Researcher: The target is a RelE/StbE family addiction module toxin from Adlercreutzia, and the binder is a nanobody.

Target sequence: MADIDFSEAFVEGMLKVRLESKRNEIFEKIELLAFVPEMGSRILPESVVRRFGREVRKVVIDPFDIIYRYFPEEDLVFVEGLLYQREAQ

Starting nanobody: EVQLVESGGGLVQPGRSLTLSCAASGFTVSSYLMGWYRQAPGKQRELVAAIIRRVAVAADSVKGRFTISRDNAKNSIYLQMNSLRPEDTALYYCARIGAAIGGDTYEVWGQGTQVTVSS

Predicted starting complex, target first:
Amino acid sequence: MADIDFSEAFVEGMLKVRLESKRNEIFEKIELLAFVPEMGSRILPESVVRRFGREVRKVVIDPFDIIYRYFPEEDLVFVEGLLYQREAQ
Amino acid sequence: EVQLVESGGGLVQPGRSLTLSCAASGFTVSSYLMGWYRQAPGKQRELVAAIIRRVAVAADSVKGRFTISRDNAKNSIYLQMNSLRPEDTALYYCARIGAAIGGDTYEVWGQGTQVTVSS
Repeated sequence: MADIDFSEAFVEGMLKVRLESKRNEIFEKIELLAFVPEMGSRILPESVVRRFGREVRKVVIDPFDIIYRYFPEEDLVFVEGLLYQREAQ
Repeated sequence: EVQLVESGGGLVQPGRSLTLSCAASGFTVSSYLMGWYRQAPGKQRELVAAIIRRVAVAADSVKGRFTISRDNAKNSIYLQMNSLRPEDTALYYCARIGAAIGGDTYEVWGQGTQVTVSS
């Protein structure tokens, strides 16, 4: 399974999530990314592409998008951000 | 079994420094999102700083003055507080906020250590 690391932007977003159950749901989805790194969608809003580039992927935990990048050579999932879906528009 | 124990609080003069410590037992701090929070009387508990893996962040109100760190060998996290101000007076809590991979997901909070900055 892939290694996982995080950006400051993701950690800052995660700390704004007040509900313990929602934080758990987000970390559980991220754990799945370690096993299936390419599961995320490459269909991205323009604001996400402008901020993170075209090589990122998205998985959804309503009302958030988890933005991440997979580095196959290092077998590394780098979690770039946690965005409210409205902010991503 | 799972415990967080804060220490290092006290009474200090403005402009001085203080280091808070948080020793964890029953789990490995490096596997979790760990943080320092504070609560002044009559106010809501607020984030001070957090750390996971290789990334650390601090709240805007303390950025540049407070630094969170982790010592995996001692299974502990720390808060270095420089240039202390009276408004930093609060009860400071260590917390386990969430798992990075494969860990338990419930929050754990310490009892807190009091920091009083008196001019």

Where is the site?

Modeller: It spans helical target residues, including V11, L15, E20, R23, N24, F27 and E31, and a strand from D3 to F6. All structures and binding changes here are computed by a model that assesses predicted interfaces, not measured. Numbering is sequential along each chain and follows no antibody scheme.

Researcher: Call the best design so far the baseline. What does I to L at position 97, in CDR3, do?

Modeller: Computed binding goes up, and leucine enters the baseline. Both residues hydrogen-bond through their backbone to target R23, but only isoleucine packs against it, so the contacts do not explain the gain.

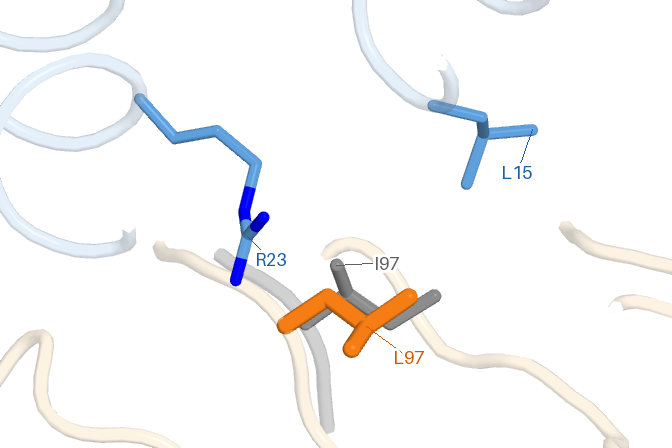
I to L at position 97, with the old side chain gray, the new one orange, and target L15 and R23 blue. Dashes in these pictures mark polar contacts in a single prediction; the text counts only contacts that most of the models share.

Researcher: What about G to A at position 102, also in CDR3?

Modeller: It is predicted to weaken binding, so glycine stays. Glycine only grazes target E31, whereas alanine makes a backbone hydrogen bond to it. That leaves the loss unexplained, though the loop may need glycine's flexibility.

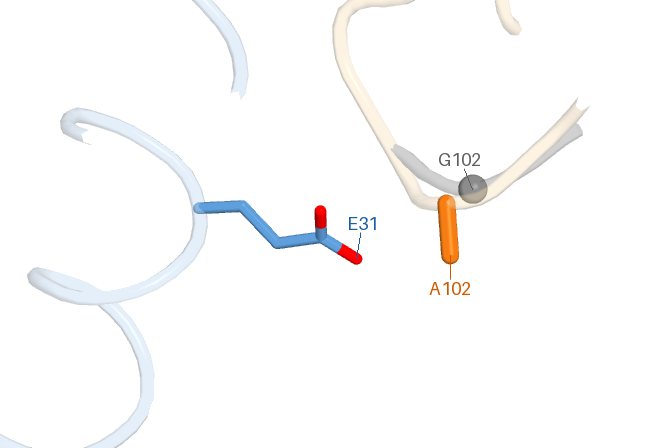
G to A at position 102, beside target E31.

Researcher: And Y to N at position 106, further along that loop?

Modeller: The replacement is predicted to be tolerated, without a gain, and the baseline keeps tyrosine. Either residue just brushes target E20, suggesting that the ring contributes little. Elsewhere, binder I101 picks up packing against target I4.

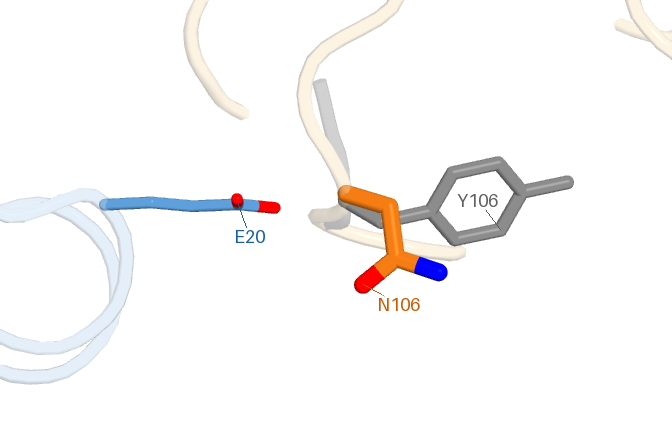
Y to N at position 106, near target E20.

Researcher: Suppose CDR3 takes L to I at position 97, A to S at 100, T to D at 105 and E to D at 107.

Modeller: Computed binding goes down sharply, and none is kept. Position 105 loses its hydrogen bond and packing with target N24. The shorter D107 retains the salt bridge to target R23 but stops packing against E20, while S100 remains peripheral. New contacts, including binder I97 with target L15 and R23 and binder A99 with target N24, do not compensate. Extra negative charge near target E20 may hurt, but no replacement can be singled out for so large a drop.

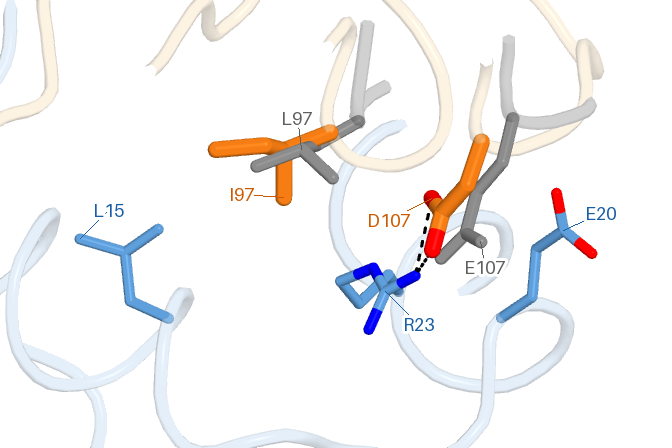
E to D at position 107 and L to I at position 97, with target L15, E20 and R23.

Researcher: How does A to V at position 100 fare alone?

Modeller: It is expected to enhance affinity and is carried forward. Alanine scarcely reaches target F27 and E31, while valine rests against F6, so its added methyl groups probably cover more aromatic surface. Binder R54 also gains a salt bridge to target D3 and packing with D5, and binder I101 reaches target M1.

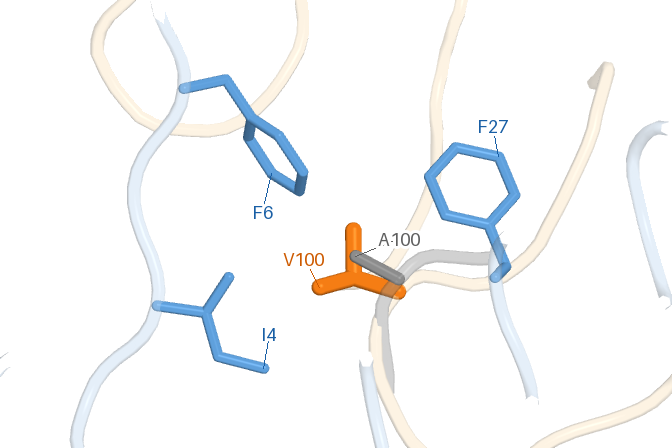
A to V at position 100, with target I4, F6 and F27.

Researcher: What comes of A to L at position 50, V to Y at 55 and A to V at 56, all in CDR2, plus A to R at 99 in CDR3?

Modeller: The set is predicted to be severely damaging, and the baseline stands. Beforehand, binder A50 lies against target L15 and binder V55 against target F6, S7, E8 and V11, with the other positions hardly engaged. The variant cannot be placed reliably on the target, so its contacts are unknown. Every replacement adds bulk, making crowding a plausible cause.

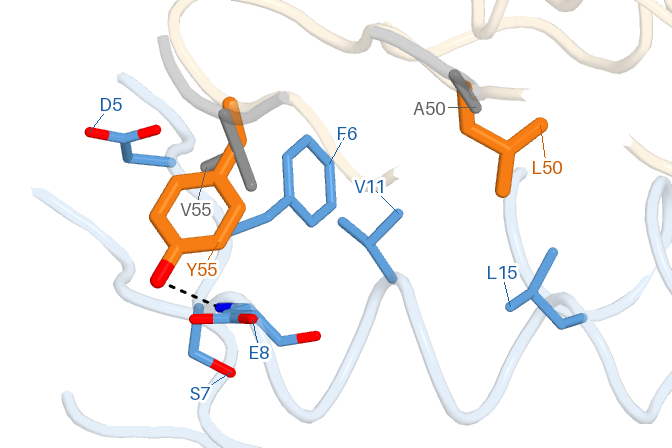
V to Y at position 55 and A to L at position 50, with target D5, F6, S7, E8, V11 and L15.

Researcher: Back in CDR3, what about L to T at position 97?

Modeller: This variant is predicted to bind far more weakly, so leucine remains. The backbone hydrogen bond to target R23 disappears, as do binder T105's hydrogen bond to target N24 and packing against target D5 and E31. A larger hydrophobic side chain here may help hold the loop in place.

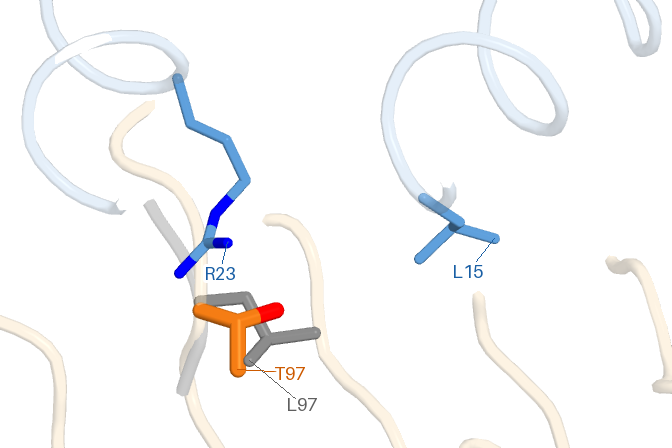
L to T at position 97, with target L15 and R23.

Researcher: And R to I at position 54, in CDR2?

Modeller: That is expected to reduce affinity greatly and is dropped. Arginine forms salt bridges with target D3 and D5, whereas isoleucine makes no lasting contact. Binder G102 also loses a backbone hydrogen bond to target E31. A hydrocarbon side chain presumably offers the acidic strand nothing to pair with.

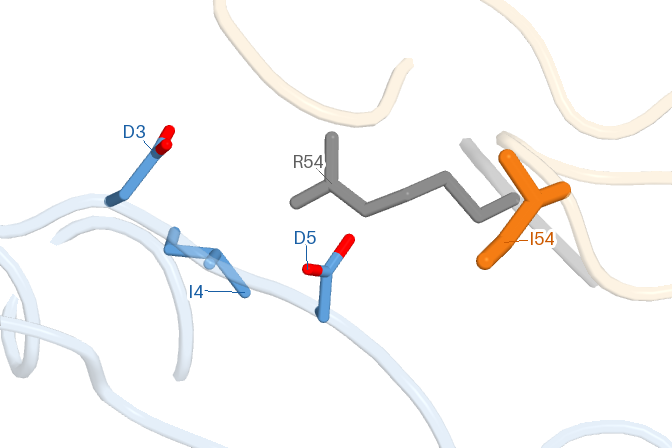
R to I at position 54, with target D3, I4 and D5.

Researcher: What happens with E to F at position 107, in CDR3?

Modeller: Computed binding goes down steeply, and glutamate stays. Phenylalanine packs against target E20 and R23 and keeps the backbone hydrogen bond to E20, but forfeits the R23 salt bridge. Binder L97 also loses its bond to target R23, and binder R54 its bridge to target D3. Pairing with R23 seems worth the cost of placing an acid near E20.

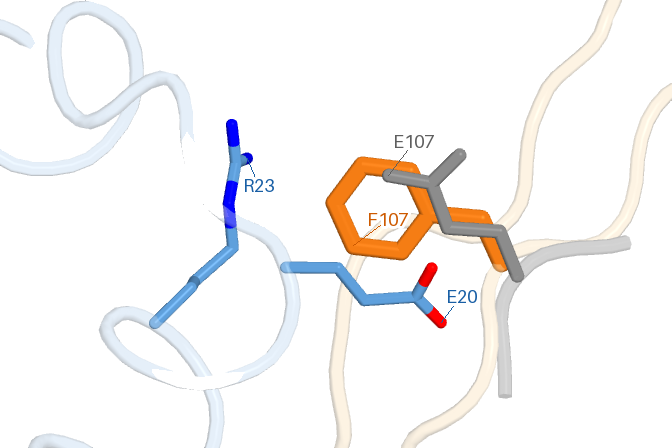
E to F at position 107, with target E20 and R23.

Researcher: How about I to T at position 101, in the same loop?

Modeller: Predicted binding is about the same, so the baseline retains isoleucine. Threonine still lies against target E31 but gives up M1 and I4, suggesting that this hydrophobic reach is dispensable.

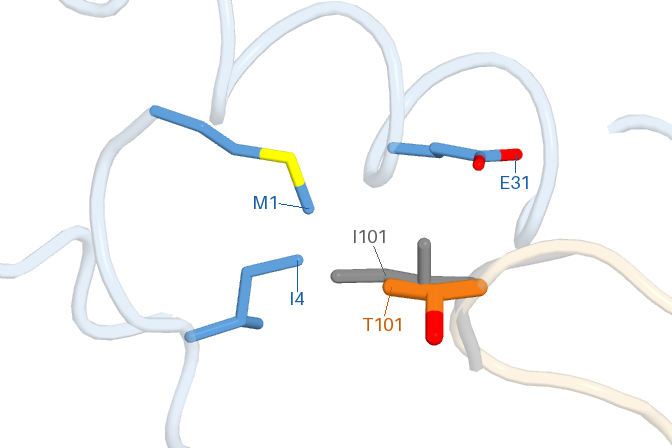
I to T at position 101, with target M1, I4 and E31.

Researcher: What does R to N at position 54 do?

Modeller: It is predicted to be tolerated, though arginine stays in the baseline. Asparagine trades the salt bridges for a hydrogen bond to target D5 and still packs against it. Taken with the isoleucine trial, this suggests that a polar partner for D5 matters more than positive charge.

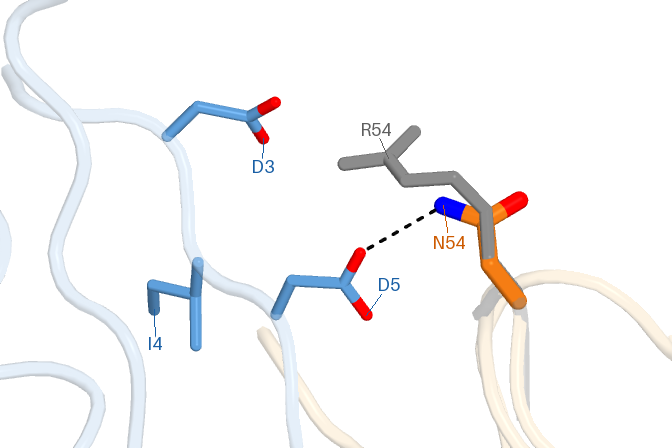
R to N at position 54, with target D3, I4 and D5.

Researcher: And next door, V to T at position 55?

Modeller: This is predicted to strengthen binding, and it joins the baseline. Threonine resembles valine in shape and keeps the packing with target E8 and V11. Packing with F6 and S7 gives way to a hydrogen bond to the F6 backbone, so the new hydroxyl probably supplies the gain.

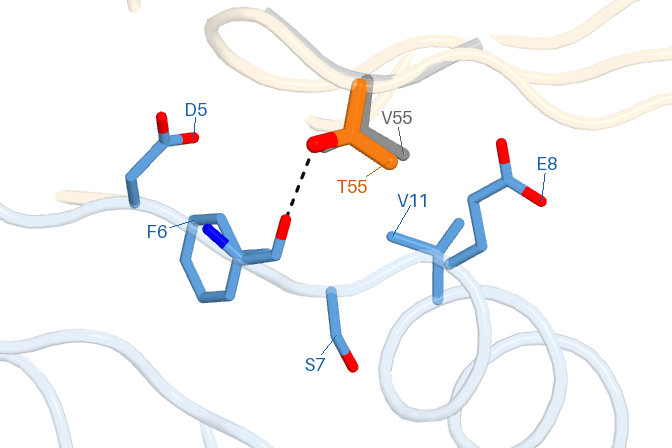
V to T at position 55, with target D5, F6, S7, E8 and V11.

Researcher: What about E to L at position 107?

Modeller: Leucine is expected to reduce affinity and is not adopted. It preserves the backbone hydrogen bond and packing with target E20 and removes the like-charge pairing, but cannot form the salt bridge to R23. As with phenylalanine, that bridge is probably missed.

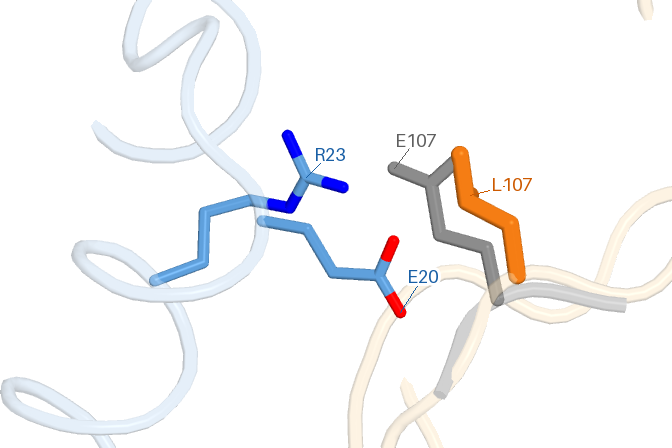
E to L at position 107, with target E20 and R23.

Researcher: Take T to I at position 55, V to S at 100, I to T at 101 and E to D at 107 together. What follows?

Modeller: The combination is predicted to be highly damaging, leaving the baseline unchanged. Binder I55 lacks the hydrogen bond to target F6, S100 no longer packs against that residue, and T101 keeps only a glancing contact with target E31. Binder D107 retains glutamate's contacts, and R53 gains packing with target I4. The losses around F6 are a plausible cause, but this trial cannot isolate them.

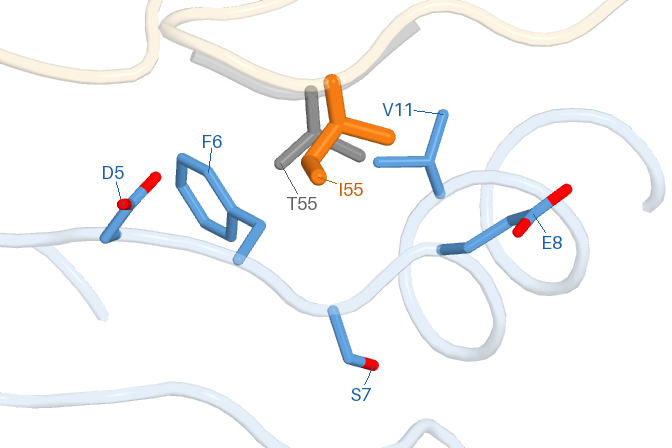
T to I at position 55, with target D5, F6, S7, E8 and V11.

Researcher: What of I to V at position 52 and A to Y at 58 in CDR2, with T to P at 105 and Y to N at 106 in CDR3?

Modeller: Together they are predicted to be advantageous, and all are kept. The smaller V52 holds target F6 and V11 but releases F27, which binder V100 now covers. P105 rests against target N24 without threonine's hydrogen bonds, and binder I101 loses its packing with target E31. Position 58 still makes no stable contact, and 106 still only skims target E20. The contacts give no clear reason for the gain, and no single replacement earns the credit.

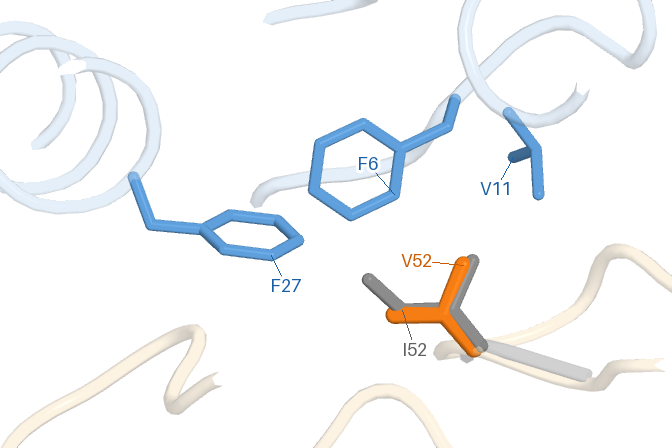
I to V at position 52, with target F6, V11 and F27.

Researcher: And V to L at position 57, in CDR2?

Modeller: The variant is predicted to bind more weakly, so valine stays. Leucine keeps contact with target V11 and E12 but loses E8, and binder A50 comes away from target L15. The longer side chain may nudge CDR2 off the helix.

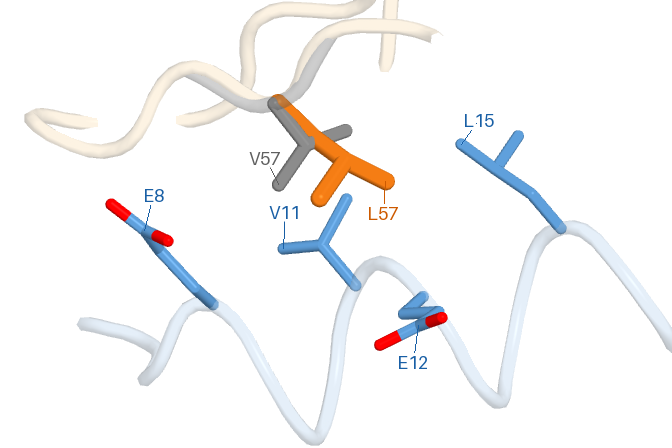
V to L at position 57, with target E8, V11, E12 and L15.

Researcher: Which design comes out best overall?

Modeller: The one carrying V52, T55, Y58, L97, V100, P105 and N106. It is predicted to bind far more tightly than the start, with a confidently modelled interface.

Final sequence: EVQLVESGGGLVQPGRSLTLSCAASGFTVSSYLMGWYRQAPGKQRELVAAIVRRTAVYADSVKGRFTISRDNAKNSIYLQMNSLRPEDTALYYCARLGAVIGGDPNEVWGQGTQVTVSS

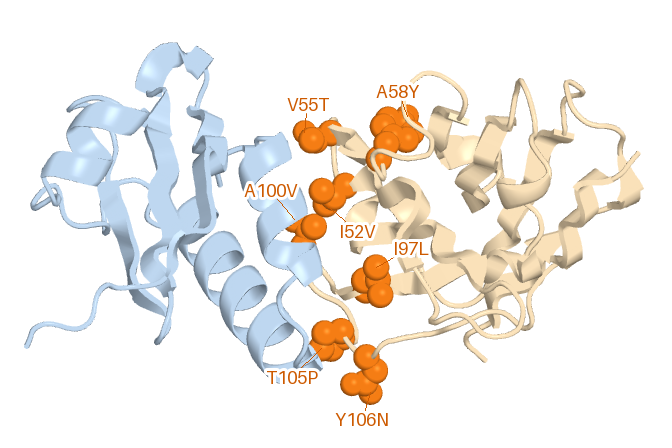
The final complex, with the target pale blue, the binder pale orange and side chains that differ from the start as orange spheres.

Researcher: So what does this target want from a binder?

Modeller: The predictions favor hydrophobic cover for target F6, V11, L15 and F27, supplied by binder L33, L47 and the compact A50, V52, V57 and V100. Along the target's strand they favor polar partners: binder R53 pairing with D3, arginine or asparagine at 54 for D5, and threonine at 55 for the F6 backbone. In CDR3 they favor leucine at 97, glycine at 102 and glutamate at 107 facing target R23, while positions 101 and 106 accept smaller polar residues.

They argue against hydrophobic replacements at 54 and 107, threonine at 97 and leucine at 57. Extra bulk at 50 and 55 also looks risky, though that evidence comes only from a combined trial.